The target was an HrcA family transcriptional regulator from the Patescibacteria group.

Target sequence: MGIDPKLLALLDVVIDNYICKGEPVGSKFLHSLEDIEYAPSTLRKYLNVLEKSGMVYQPYNSSGRIPTVQ

Starting binder: DENKELIIKLIIRLIEKIYKLAKLLEKEEDKKEKKKLIKMISKAFDIAMNAVENAGDYSEEFKRILASLAAKVIAYAKSQ

Here is the predicted structure of the unmutated complex.
């Protein structure tokens, strides 16, 4: 099963913003970015997939995501 | 492993990001902006070093690359 380019692209955006701001990156914040075409619900789905693959984690309930590898 | 392929691509992207930030750091003359760049580079290294522990056979090669980058960043941070 190949890697979905949309997931890698989203992970890259999450990483760039986390490196710059140092804060968890949420779906509403991502939706506010000019280059992001996805609705917040779609972004949440992609973030959940990234979390299940061990690439991001949620530090507390209702927070955004932080890049990591389990 | 599908997960390992993603991890390797992530590390390569992080190496690219660190390299670009290091080049900005090398050219930056403003003390506040240098501190900001160093902080960003440090966060990128933290992610990369964590990811490298999950890179399997490639882990040692990536560690050597990251060590080389770290030496350059330290030198650039101490310049001027």
């Amino acid at each position: 099963m190949g890697i979905d380019p949309k997931l890698l692209a989203l992970l890259d955006v999450v990483i760039d913003n986390y490196i710059c701001k140092g804060e968890p990156v949420g779906s509403k914040f991502l939706h506010s970015l000019e280059d992001i075409e996805y609705a917040p619900s779609t972004l949440r789905k992609y973030l959940n997939v990234l979390e299940k693959s061990g690439m991001v984690y949620q530090p507390y309930n209702s927070s955004g995501r932080i890049p990591t590898v389990q | 492993d599908e997960n390992k392929e993603l991890i390797i691509k992530l590390i390569i992207r992080l190496i690219e990001k660190i390299y670009k930030l290091a080049k900005l750091l090398e050219k930056e003359e403003d003390k506040k902006e240098k501190k900001k760049l160093i902080k960003m580079i440090s966060k990128a290294f933290d992610i990369a070093m964590n990811a490298v522990e999950n890179a399997g056979d490639y882990s040692e090669e990536f560690k050597r690359i990251l060590a080389s980058l770290a030496a350059k960043v330290i030198a650039y941070a101490k310049s001027q």

All structures and binding outcomes here were computed, not measured.

## Variant 1: R13→M

R13, on binder helix 1, formed a salt bridge with target D12. In the prediction, R13→M looked like a far better binder than the starting design, and it became the parent. M13 packed against D12, and binder K9 reached target I3. The nonpolar target residues around D12 probably suited methionine better than a charged side chain.

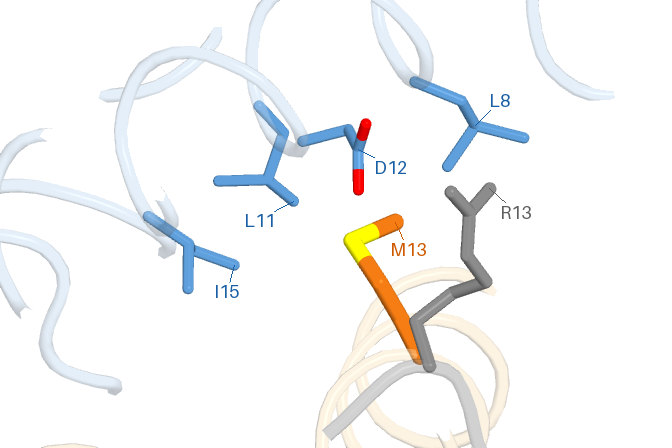
R13→M beside target L8, L11, D12 and I15, with the old side chain gray, the new one orange and target residues blue. Dashes in these pictures mark polar contacts in a single prediction; the text counts only contacts that most of the models share.

## Variant 2: N3→R, A51→N

Binder N3 (helix 1) rested on target S53, and A51 (helix 2) grazed target V69. The predicted verdict was detrimental, so the parent stayed. R3 hydrogen-bonded to the S53 backbone, while N51 only brushed target T68, which lost its hydrogen bond with binder N50. That loss may have contributed.

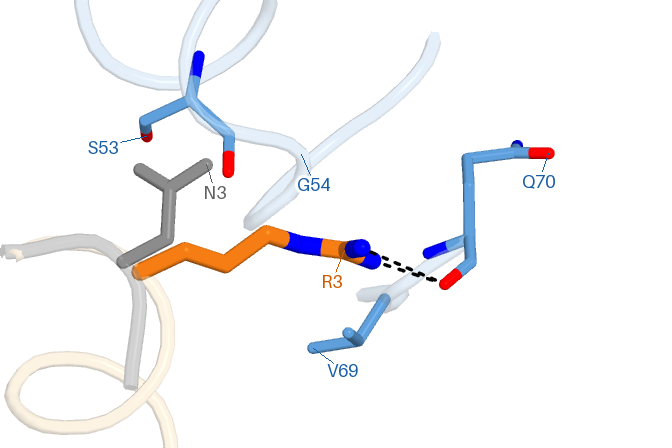
N3→R near target S53, G54, V69 and Q70.

## Variant 3: L14→I, K17→L, L21→N

On helix 1, K17 formed salt bridges with target D12 and D16 and lay against I15; binder L14 and L21 skimmed target I15 and I19, respectively. Together, the mutations greatly weakened the predicted interaction. The binder could not be placed reliably, plausibly because leucine could not pair with the two aspartates.

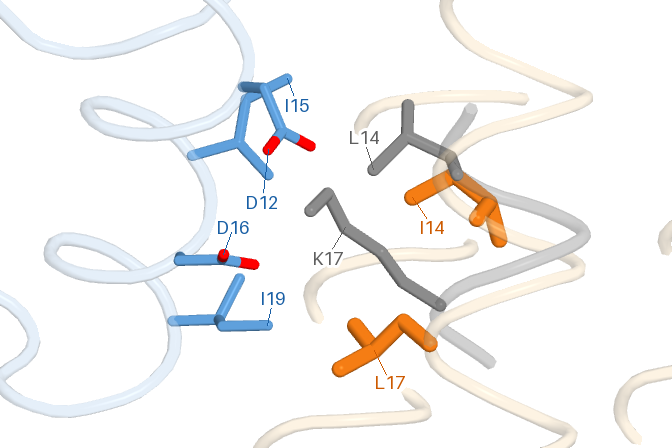
K17→L and L14→I, overlaid on the parent's pose, with target D12, I15, D16 and I19.

## Variant 4: N3→A, K9→L, A44→V

N3 touched target S53, K9 lay across target I3 and L8, and A44 (helix 2) just reached target I19. Predicted affinity decreased relative to the parent. L9 kept both partners and V44 packed against I19, but A3 made no stable contact. Binder I7, K43 and I47 each lost a contact, suggesting a less snug fit overall.

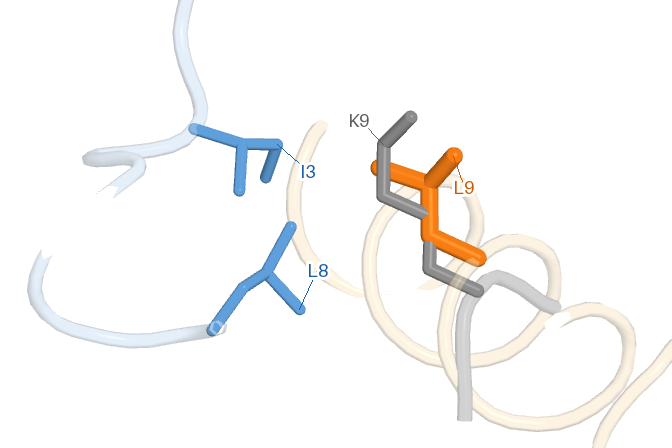
K9→L beside target I3 and L8.

## Variant 5: E5→D, I47→E

E5 (helix 1) leaned on target I3, and I47 (helix 2) on target Y18 and P67. The modelled variant looked like a far worse binder than the parent. No dependable pose emerged. Pressing a carboxylate into a nonpolar patch was the likeliest cause, though I47→E was not tested alone.

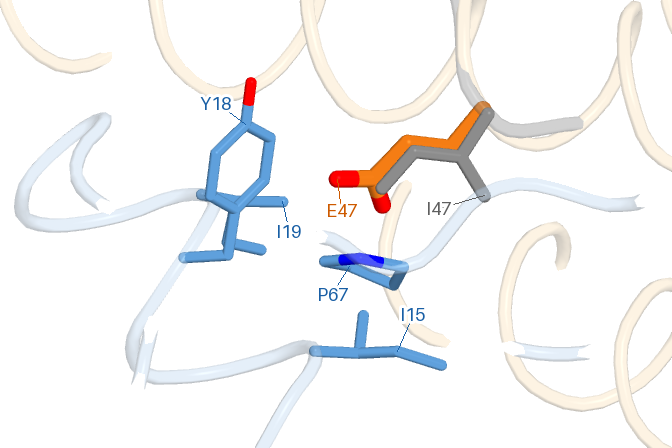
I47→E, overlaid on the parent's pose, with target I15, Y18, I19 and P67.

## Variant 6: D1→N, N3→R

D1, at the binder's N-terminus, had no lasting target contact, while N3 touched target S53. The computed verdict was beneficial, and this variant became the parent. N1 stayed free, and R3 hydrogen-bonded to the backbone of target Q70. Arginine's reach or the more positive terminus may have helped. Since variant 2 also carried N3→R, its setback now pointed toward A51→N.

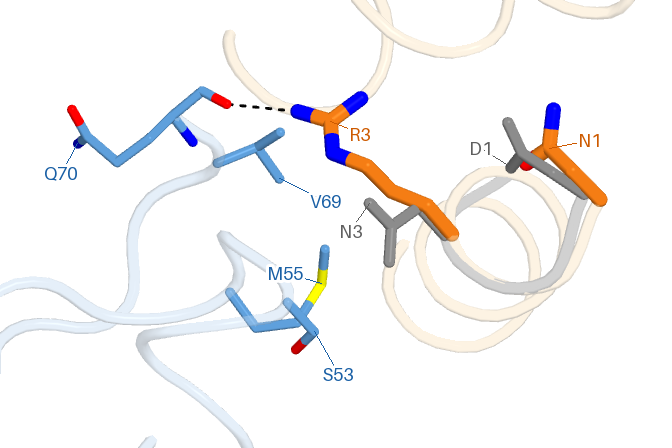
N3→R and D1→N with target S53, M55, V69 and Q70.

## Variant 7: K4→A, E5→D, K9→I

On helix 1, K4 had no steady partner, E5 touched target I3, and K9 touched target I3 and L8. These mutations left the predicted interaction about the same and were not kept. D5 only grazed I3, I9 held just L8, and binder L10 lost target L11. The lost contacts apparently mattered little.

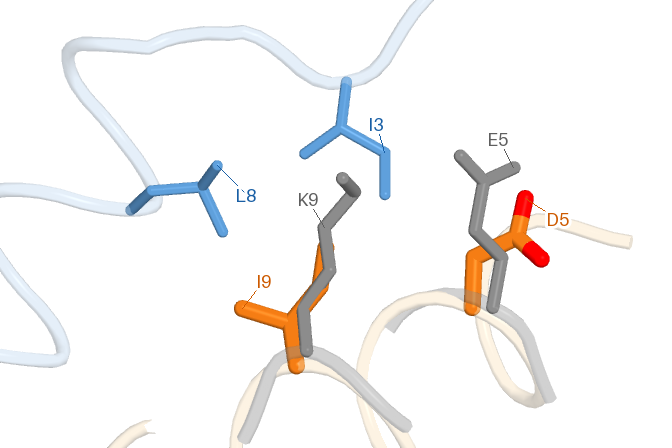
K9→I and E5→D beside target I3 and L8.

## Variant 8: K9→I, I47→L, A51→N

K9 lay on target I3 and L8, I47 sat on target Y18 and P67, and A51 brushed target V69. Computed affinity fell far below the parent's. I9 scarcely reached its partners, L47 kept both, and N51 met V69 and hydrogen-bonded to the target T68 backbone. Binder I7 came off target M55 and V69, which may have outweighed the new bond.

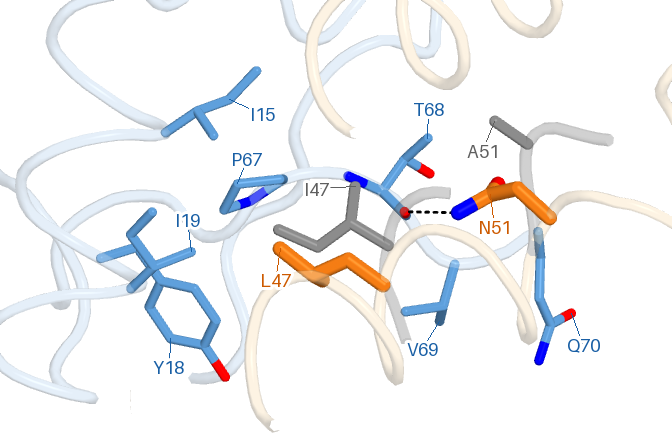
I47→L and A51→N with target Y18, P67, T68 and V69.

## Variant 9: I47→L

Here only I47, packed against target Y18 and P67, was changed. I47→L was predicted to be a worse binder than the parent. Leucine touched the same residues, although binder L10 lost target L11. The contacts explained little; isoleucine's β-branched shape may simply have fitted better. This mutation probably accounted for part of variant 8's drop.

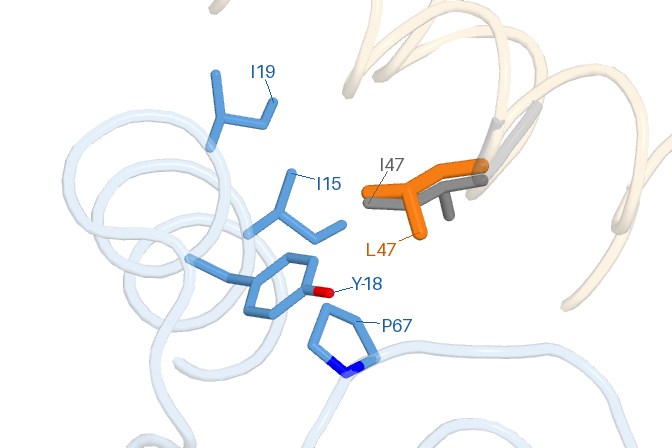
I47→L among target I15, Y18, I19 and P67.

## Variant 10: M49→Y

M49, on helix 2, made no consistent contact with the target. The predicted verdict on M49→Y was inconsequential, and the parent stayed. Tyrosine found no partner either, as expected outside the interface.

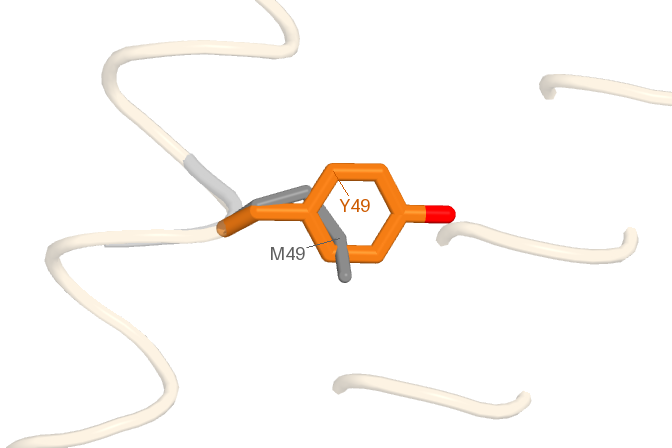
M49→Y, with no target residue close enough to draw.

## Variant 11: L14→F, N50→P, N54→Q

L14 grazed target I15. On helix 2, N50 hydrogen-bonded to target T68 and the V69 backbone, and N54 rested on V69. The combination sharply weakened the modelled interaction. F14 packed against target I15 and I19, but P50 lost both bonds and Q54 hardly reached V69. Proline cannot donate hydrogen bonds and tends to distort helices, making it the main suspect.

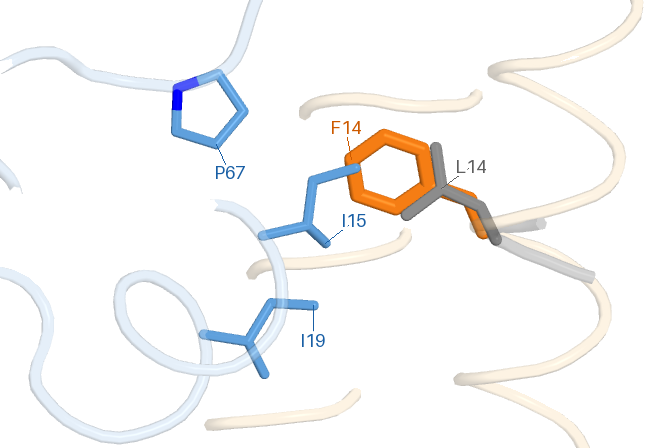
L14→F near target I15, I19 and P67.

## Variant 12: F45→M, A51→N

On helix 2, F45 had no stable target contact, and A51 skimmed target V69. Predicted affinity decreased steeply from the parent's. M45 stayed off the target. N51 bonded to the target T68 backbone, but binder N50 lost its bond to T68, and R3 its bond to target Q70. N51 may have disturbed its neighbor, or losing phenylalanine may have loosened the binder's own packing.

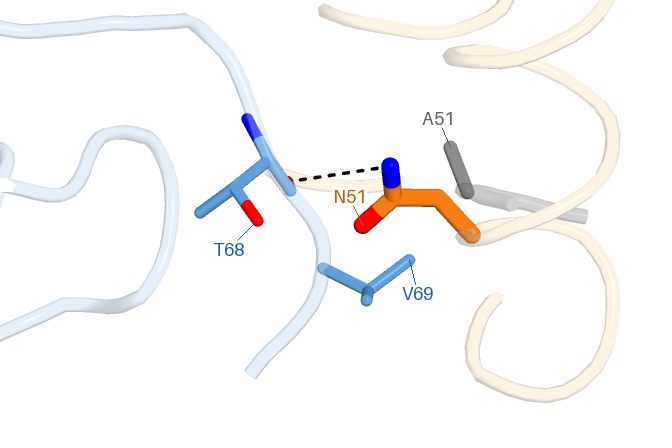
A51→N beside target T68 and V69.

## Variant 13: I7→L, M40→L, N50→H

I7 (helix 1) touched target M55 and V69, M40 (helix 2) touched target C20, and N50 hydrogen-bonded to target T68 and V69. In the model, this variant looked like a worse binder than the parent. Both leucines kept those partners, and L40 added target I19, but H50 merely rested on T68. The extra packing apparently could not replace asparagine's hydrogen bonds.

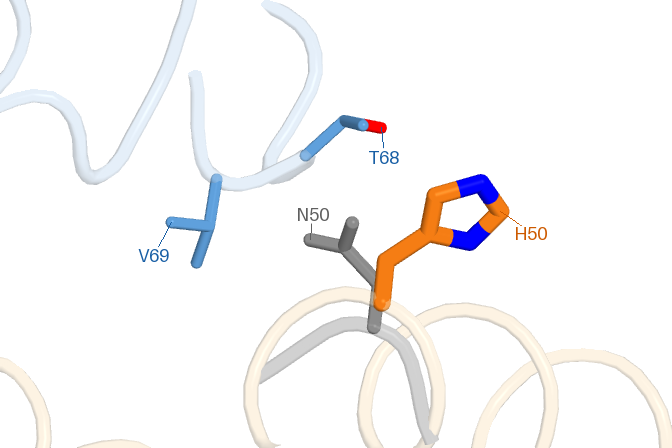
N50→H beside target T68 and V69.

## Variant 14: L6→N, K9→I, L24→E

Along helix 1, L6 packed against target I3, L8 and M55, K9 shared I3 and L8, and L24 had no steady target contact. The computed verdict was beneficial, making this the new parent. N6 hydrogen-bonded to the target S53 backbone, I9 moved onto M55, and E24 stayed free. Binder L10 gained target M55, P67 and T68, while R3 lost its bond to target Q70. The new bond and better seating of L10 may explain the gain, but no mutation was isolated.

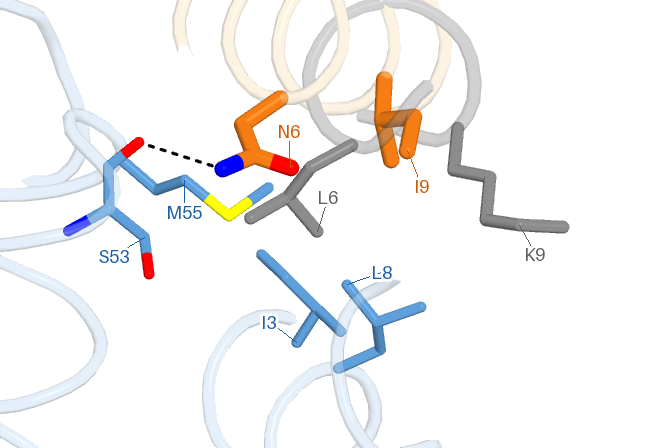
L6→N and K9→I with target I3, L8, S53 and M55.

## Variant 15: L10→Y

L10, on helix 1, now nestled among target L11, M55, P67 and T68. L10→Y alone greatly weakened the predicted interaction. Tyrosine added target I15 and V69 and hydrogen-bonded to the M55 and T68 backbones. However, binder N6 lost target S53, and I9 lost M55. The larger ring probably made its contacts at its neighbors' expense.

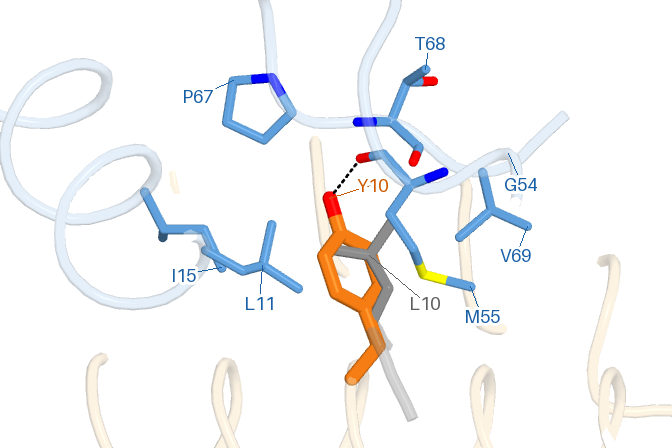
L10→Y among target L11, I15, M55, P67, T68 and V69.

## Variant 16: M13→F, L14→F, A44→S

M13 covered target L11, D12 and I15, L14 touched I15, and A44 brushed target I19. Modelled affinity dropped far below the parent's. F13 added target L8, F14 added target P67, and S44 still only brushed I19. The pose shifted: binder L10 lost P67, and I47 and N50 lost hydrogen bonds to target T68. The two rings may have levered the binder out of position.

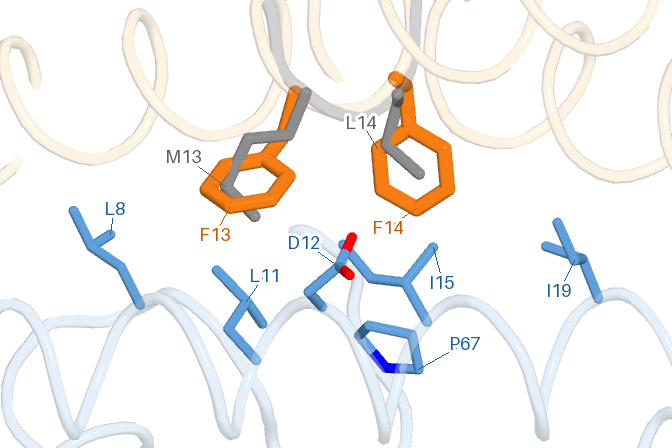
M13→F and L14→F with target L8, L11, D12, I15, I19 and P67.

## Final design

Variant 14 was the best design, carrying D1→N, N3→R, L6→N, K9→I, R13→M and L24→E. It was predicted to bind far better than the start, with a confidently modelled interface.

Final binder: NERKENIIILIIMLIEKIYKLAKELEKEEDKKEKKKLIKMISKAFDIAMNAVENAGDYSEEFKRILASLAAKVIAYAKSQ

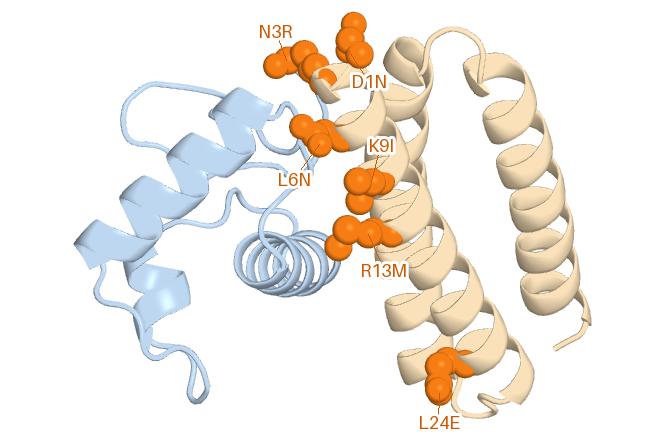
The final complex, with the target pale blue, the binder pale orange and side chains that differ from the start as orange spheres.

## What the predictions favored

On binder helix 1, the predictions favored medium-sized nonpolar side chains: leucine at 10 against target L11, M55, P67 and T68, and methionine at 13, the clearest single gain, over target L11, D12 and I15. Polar anchors flanked them, with K17 pairing with target D12 and D16, and N6 bonding to the target S53 backbone.

On helix 2, they favored isoleucine at 47 against target Y18, and asparagine at 50 bonding to target T68 and V69. Binder M40 and K43 covered target I19, and a small alanine remained at 51.

The clearest changes to avoid were tyrosine at 10 and leucine at 47, each unfavorable alone. Phenylalanines at 13 and 14, glutamate at 47, asparagine at 51, and replacements of K17 or N50 were also disfavored, though only tested alongside other mutations. Extra contacts did not improve predicted binding when they cost the hydrogen bonds of binder N6 or N50.